Client: The target is thioredoxin from Burkholderiaceae.

Target sequence: MSTVPVDATAFFVFDMQALSAETFDAGLASAGDELAVVFFWGFECFNCEIAKKAMLAQPDVIRALGLKWFHSNVYEHRELGRRFTLHGVPTWFFFYRGKRLGRATGWHGIGQFEAAVAAARAKIRAAAPGESSAGPAD

Starting nanobody: EVQLVESGGGLVQPGGSLTLSCAASGSTISNYPMAWYRQAPGKKRELVAGISPGGYTYYADSVKGRFTISRDNAKNSVYLQMNSLRAEDTAVYYCAVLELTPPVTPHWGQGTLVTVSS

Consultant: All structures and outcomes here are computed predictions, and none is measured or confirmed by experiment.

Client: The first trial is Y58L, in the binder's CDR2, where the tyrosine rests against the target's A8. What happens?

Consultant: The modelled interaction gets much weaker, and the starting design remains the reference, the best so far on which each trial builds. The variant has no reliable placement on the target. Leucine may be a poor substitute for the ring's broad, flat surface.

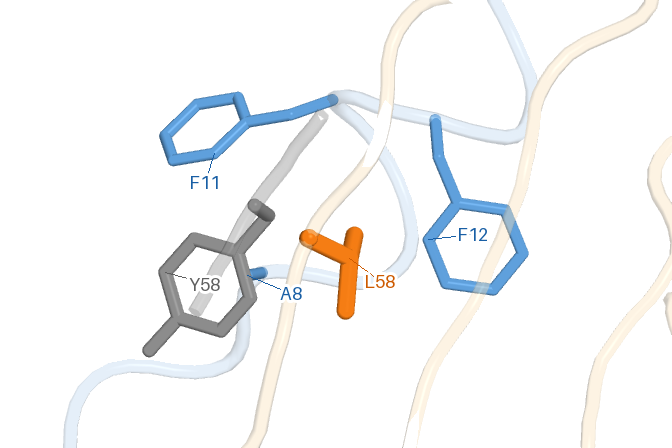
Y58L beside target A8, F11 and F12, with the old side chain gray, the new one orange and target residues blue. Each close-up shows one of several predicted models, with close polar atoms joined by dashes; the text follows the consensus of the predictions, so the two can differ.

Client: What about S52D? This CDR2 serine lies against target F12 and D15, and hydrogen-bonds to D15.

Consultant: It is predicted to be very damaging, so serine stays. No convincing complex emerges, plausibly because the edit removes a hydrogen-bond donor and puts a negative charge beside the target's aspartate.

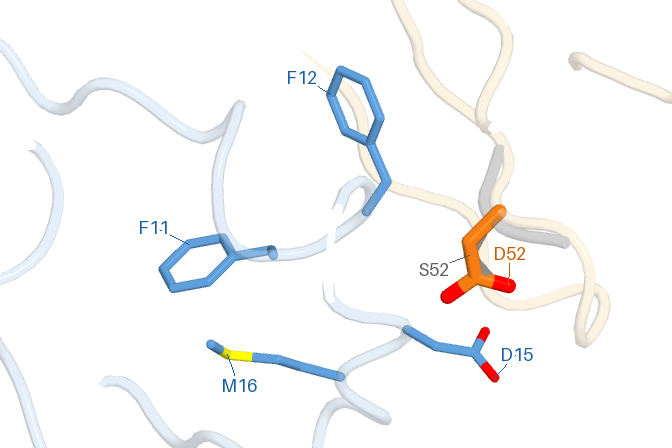
S52D laid onto the reference pose, with target F11, F12, D15 and M16.

Client: And S52Y, replacing that same serine beside target F12 and D15?

Consultant: The design is far less likely to bind, by the model, and is dropped. Its position on the target is uncertain. Tyrosine has a hydroxyl too, but at the end of a ring that probably cannot fit here.

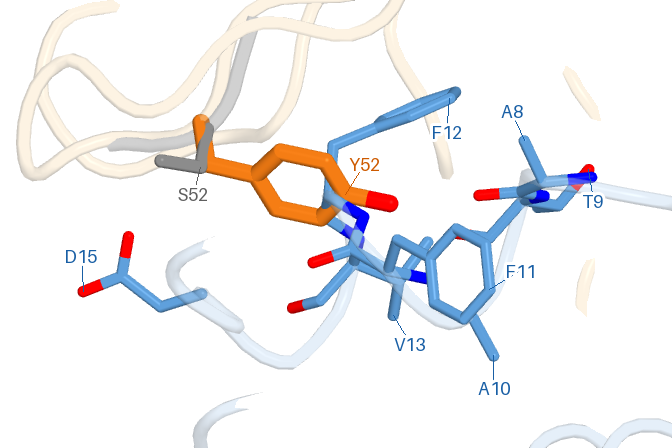
S52Y laid onto the reference pose, with target residues including F12, V13 and D15.

Client: How does S52I fare at that contact with target F12 and D15?

Consultant: It underperforms badly in silico, leaving the reference unchanged. Again the model finds no dependable arrangement. Isoleucine might seem to suit a neighbouring phenylalanine, but it adds branched bulk and cannot supply the hydrogen bond.

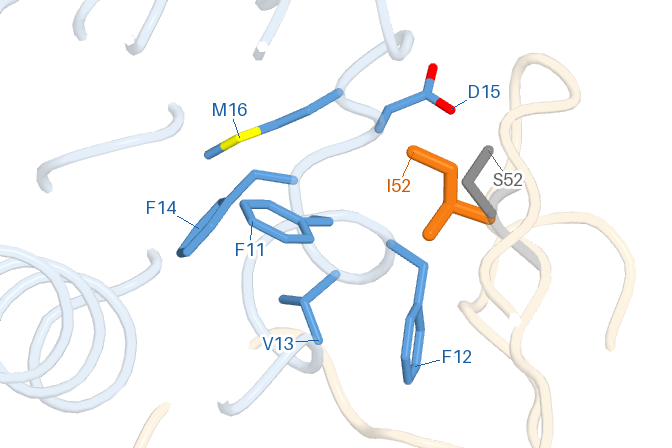
S52I laid onto the reference pose, with the target stretch from F11 to M16.

Client: In CDR1, P33D replaces a proline that sits against target F12 and V13. What is the prediction?

Consultant: The edit is expected to hurt greatly, and proline is retained. There is no trustworthy pose to inspect, but burying a carboxylate against these hydrophobic helix residues would probably be costly.

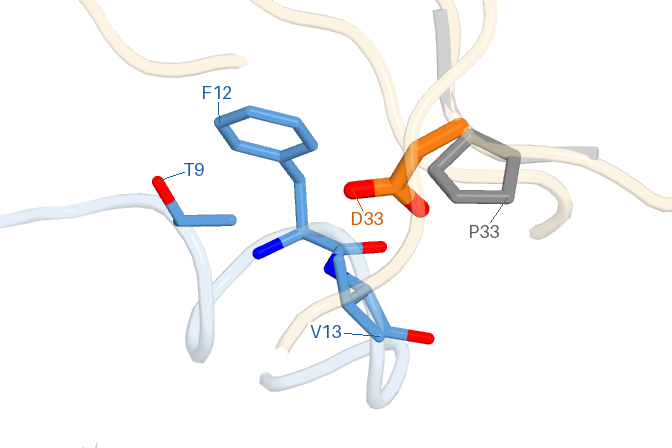
P33D laid onto the reference pose, with target T9, F12 and V13.

Client: T101G changes a CDR3 threonine that only grazes target D60. Does it matter?

Consultant: The modelled interaction gets stronger, and this becomes the reference. The glycine merely brushes target P59, so direct contacts don't explain the gain. Its flexible backbone may let the loop settle more comfortably.

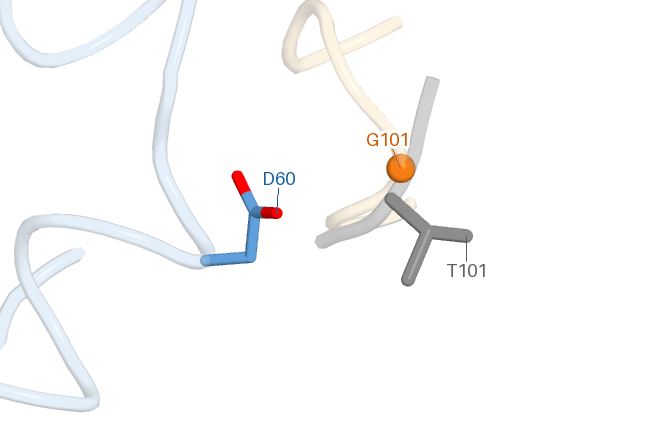
T101G with target D60.

Client: P53I and Y56N come together in CDR2. The proline lightly touches target F12 and D15. The tyrosine lies along target D15, M16 and Q17, hydrogen-bonding to Q17 and K68. How does the pair do?

Consultant: It outperforms the reference in silico, and both edits are carried forward. Binder I53 makes only glancing contact with target F12 and R63. Binder N56 still meets target M16 and Q17, and trades the tyrosine's hydrogen bonds for one to D15, while binder G54 loses its backbone bond to that aspartate. The short amide may suit this polar loop, but neither edit can be credited alone.

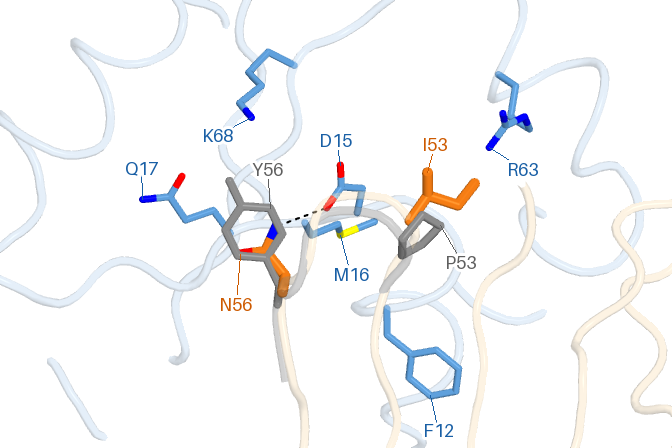
Y56N and P53I with target F12, D15, M16, Q17, R63 and K68.

Client: What of V104I in CDR3? In the reference, the valine contacts target V13, L56 and P59, with a backbone-to-backbone hydrogen bond to L56.

Consultant: That is expected to hurt, so valine stays. Isoleucine keeps the same neighbours but loses the hydrogen bond, and binder L98 loses contact with target V13. The extra carbon may nudge the loop out of place.

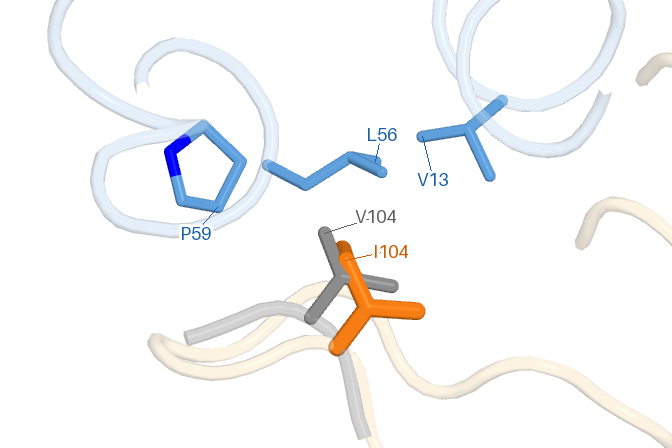
V104I with target V13, L56 and P59.

Client: G54R replaces a CDR2 glycine that now scarcely touches target D15. What follows?

Consultant: By the model, the design is less likely to bind, and the edit is set aside. Arginine forms a salt bridge with target D15, but binder N56 loses target M16, and binder L100 loses target R63. Accommodating the long side chain may cost more than the charge pair returns.

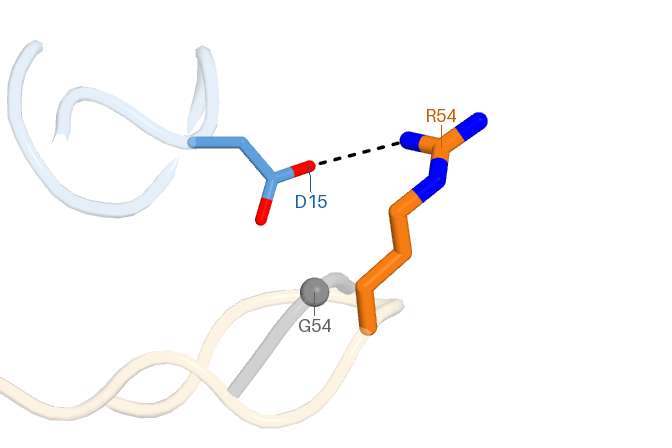
G54R with target D15.

Client: And P102M? This CDR3 proline skims target A57, P59 and D60.

Consultant: It underperforms in silico and is not kept. Methionine lies more fully against target A57, Q58 and P59, so the contacts don't account for the decline. Added packing is no guarantee of a better design.

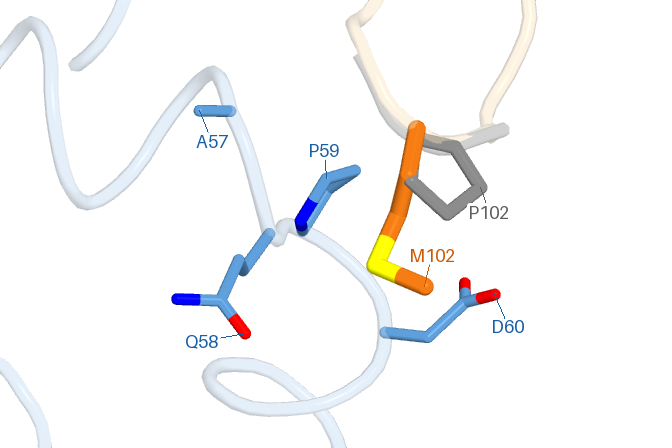
P102M with target A57, Q58, P59 and D60.

Client: V104M returns to the valine that meets target V13, L56 and P59 and bonds to the backbone of L56. How does it compare?

Consultant: The modelled interaction gets far weaker, and the reference stands. Methionine still reaches target V13 and L56, but loses both P59 and the hydrogen bond. Together with V104I, this suggests a site suited to a compact hydrophobic residue.

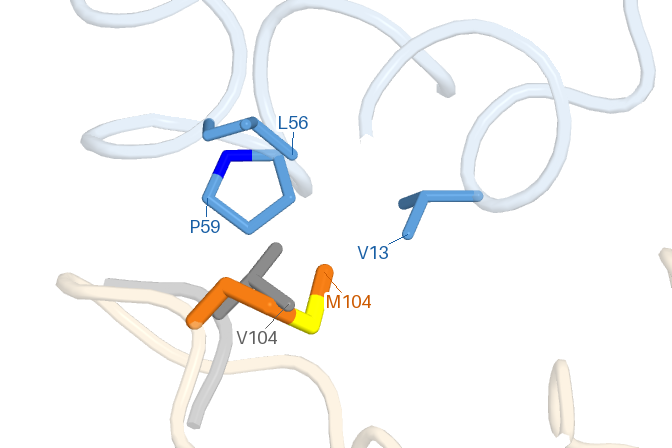
V104M with target V13, L56 and P59.

Client: What about G50I with P102E? The CDR2 glycine just brushes target F12, and the proline has its light contacts with target A57, P59 and D60.

Consultant: Together they are predicted to be severely damaging, and neither is retained. The model cannot place the binder with confidence. Isoleucine could crowd target F12, or glutamate could repel target D60, but this trial cannot separate the two.

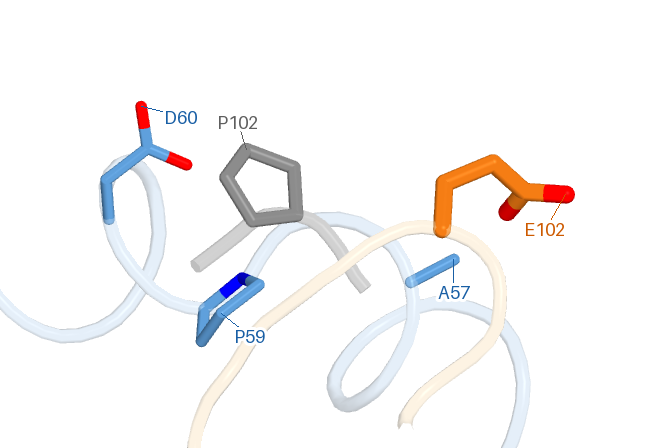
P102E laid onto the reference pose, with target A57, P59 and D60.

Client: Another trial pairs N56K with L100D. The asparagine hydrogen-bonds to target D15 and touches M16 and Q17, while the CDR3 leucine leans on target R63. What is the result?

Consultant: The pair underperforms in silico, so both are discarded. Binder K56 forms a salt bridge with target D15, but loses M16 and sits near the positive K68. Binder D100 touches target P59 and forms a salt bridge with R63, but sits near the negative D60. Each attraction brings a possible repulsion, though either edit might be responsible for the decline.

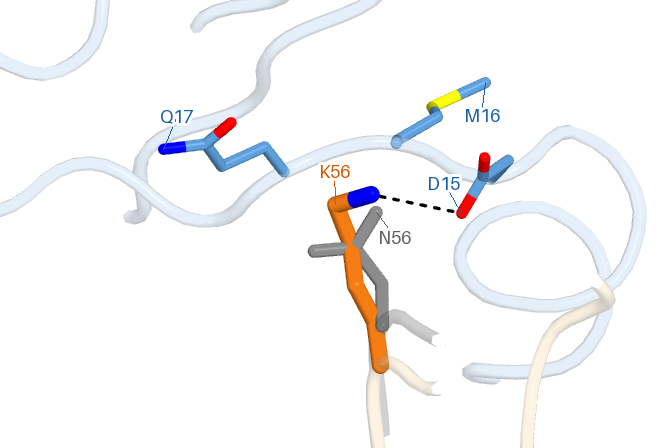
N56K with target D15, M16 and Q17.

Client: S52T adds a methyl group to the serine that touches target F12 and bonds to D15. How is that received?

Consultant: Binding becomes much less likely, by the model, and serine is kept. No reliable pose appears even though the hydroxyl survives. Since aspartate, tyrosine and isoleucine are also larger than serine, lack of room is the simplest shared explanation.

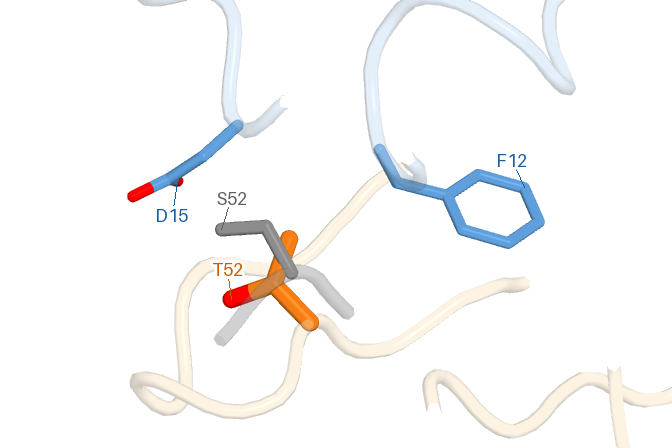
S52T with target F12 and D15.

Client: P103K replaces a CDR3 proline resting on target A57. What does it do?

Consultant: It is predicted to be advantageous and joins the reference. The lysine itself hardly touches target P59, but contacts shift around it. Binder L100 gains target V13, binder G101 makes a backbone-to-backbone hydrogen bond with target D60, and binder G54 regains its bond to target D15. Meanwhile, binder L98 and V104 lose target V13, and V104 loses its bond to target L56. Removing the rigid proline may let the loop reseat in a way that outweighs those losses.

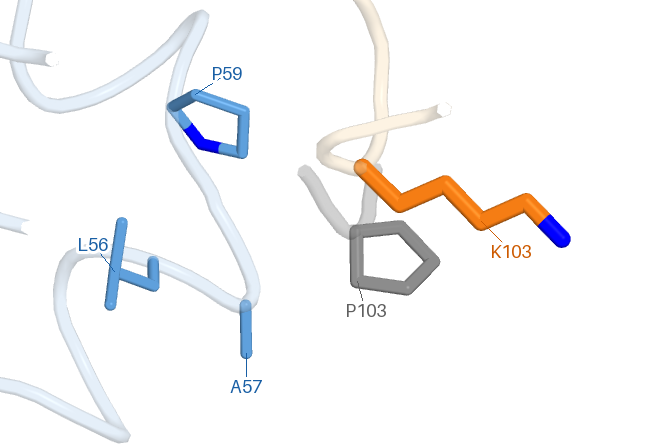
P103K with target L56, A57 and P59.

Client: And P102T next door, where the proline lightly touches the target from A57 through D60?

Consultant: This edit is expected to help, and it is carried forward. Threonine has the same faint contacts, so they offer no explanation. Because methionine fares worse here, albeit without P103K, simply removing proline may not suffice. A small polar residue may suit the loop better.

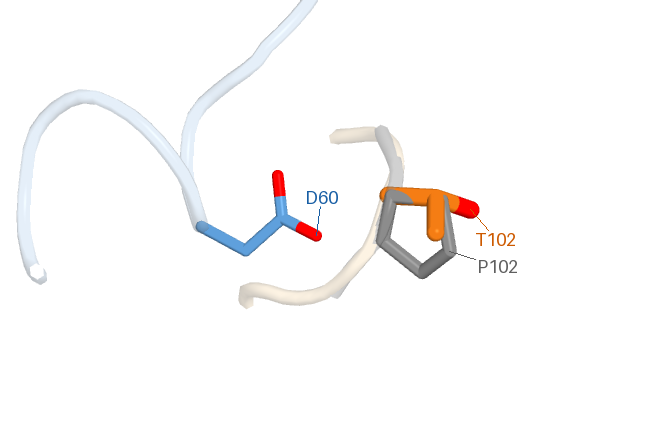
T102 from the P102T edit, with target D60.

Client: What happens with L100E? The leucine now lies against target V13, P59 and R63, and its backbone hydrogen-bonds to R63.

Consultant: The modelled interaction weakens sharply, so leucine remains. Glutamate makes no lasting contact with the target, and the backbone bonds from binder G54 and G101 disappear. Binder L98 and V104 return to target V13, while binder D61 comes near the similarly charged target E76. This site probably needs hydrophobic packing despite the nearby arginine, which also fits the trial containing L100D.

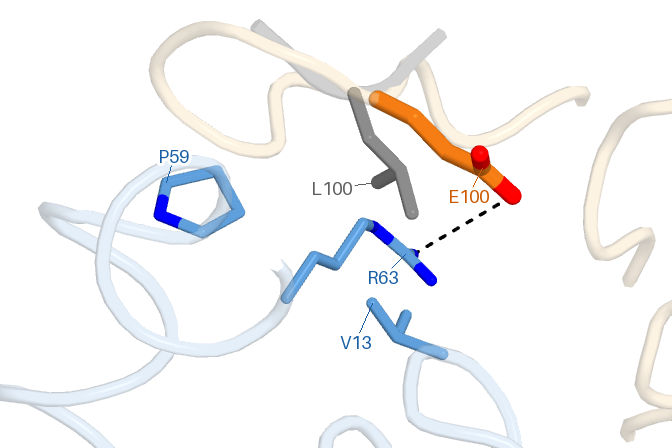
L100E with target V13, P59 and R63.

Client: How about M34A with L98F? The CDR1 methionine only grazes target F12, and the CDR3 leucine sits against it.

Consultant: The combination outperforms the reference in silico and replaces it. Binder A34 remains marginal to target F12, while binder F98 packs against it. Binder V104 gains contact with target L56, and binder Y58 loses a contact it has with target F11 in the previous reference. Packing between aromatic rings may help, or the smaller alanine may let the loops adjust, but their effects are not isolated.

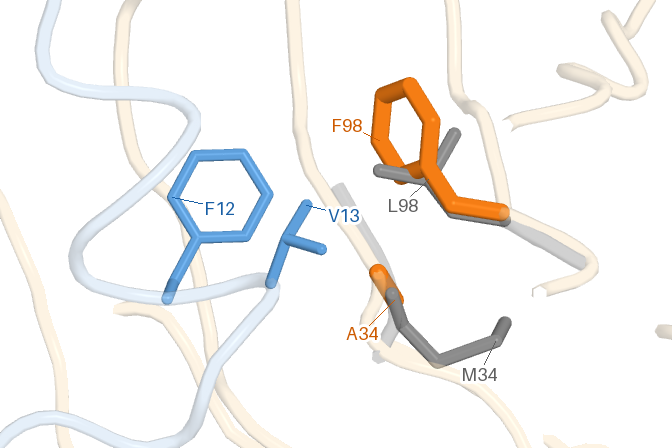
L98F and M34A with target F12 and V13.

Client: Which design is best overall?

Consultant: That one, carrying M34A, P53I, Y56N, L98F, T101G, P102T and P103K. By the model, it is far more likely to bind than the starting nanobody, and its interface is predicted with confidence.

Final sequence: EVQLVESGGGLVQPGGSLTLSCAASGSTISNYPAAWYRQAPGKKRELVAGISIGGNTYYADSVKGRFTISRDNAKNSVYLQMNSLRAEDTAVYYCAVFELGTKVTPHWGQGTLVTVSS

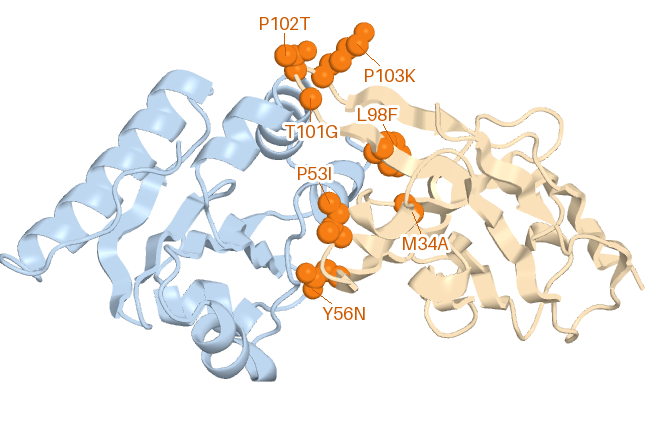
The whole final complex, with the target pale blue, the binder pale orange and side chains that differ from the start as orange spheres.

Client: So what does this target want from a binder?

Consultant: The predictions favor hydrophobic cover for the target helix bearing A8, F12 and V13. Binder P33, A35, L47 and F98 gather around target F12, and binder Y58 covers target A8, where tyrosine is strongly preferred to leucine. At target D15, they favor small, neutral hydrogen-bond donors: binder S52 above all, with N56 alongside and glycine left at 54.

Around target L56, P59, D60 and R63, the predictions favor leucine at binder position 100 and compact valine at 104. Between them, glycine, threonine and lysine appear to help through loop shape more than side-chain contact.

The model argues against enlarging binder positions 52 and 104, and against acidic residues at the hydrophobic positions 33 and 100. It also cautions against adding a charge just because an opposite one is near, since the variants that gain salt bridges here are predicted to bind less well.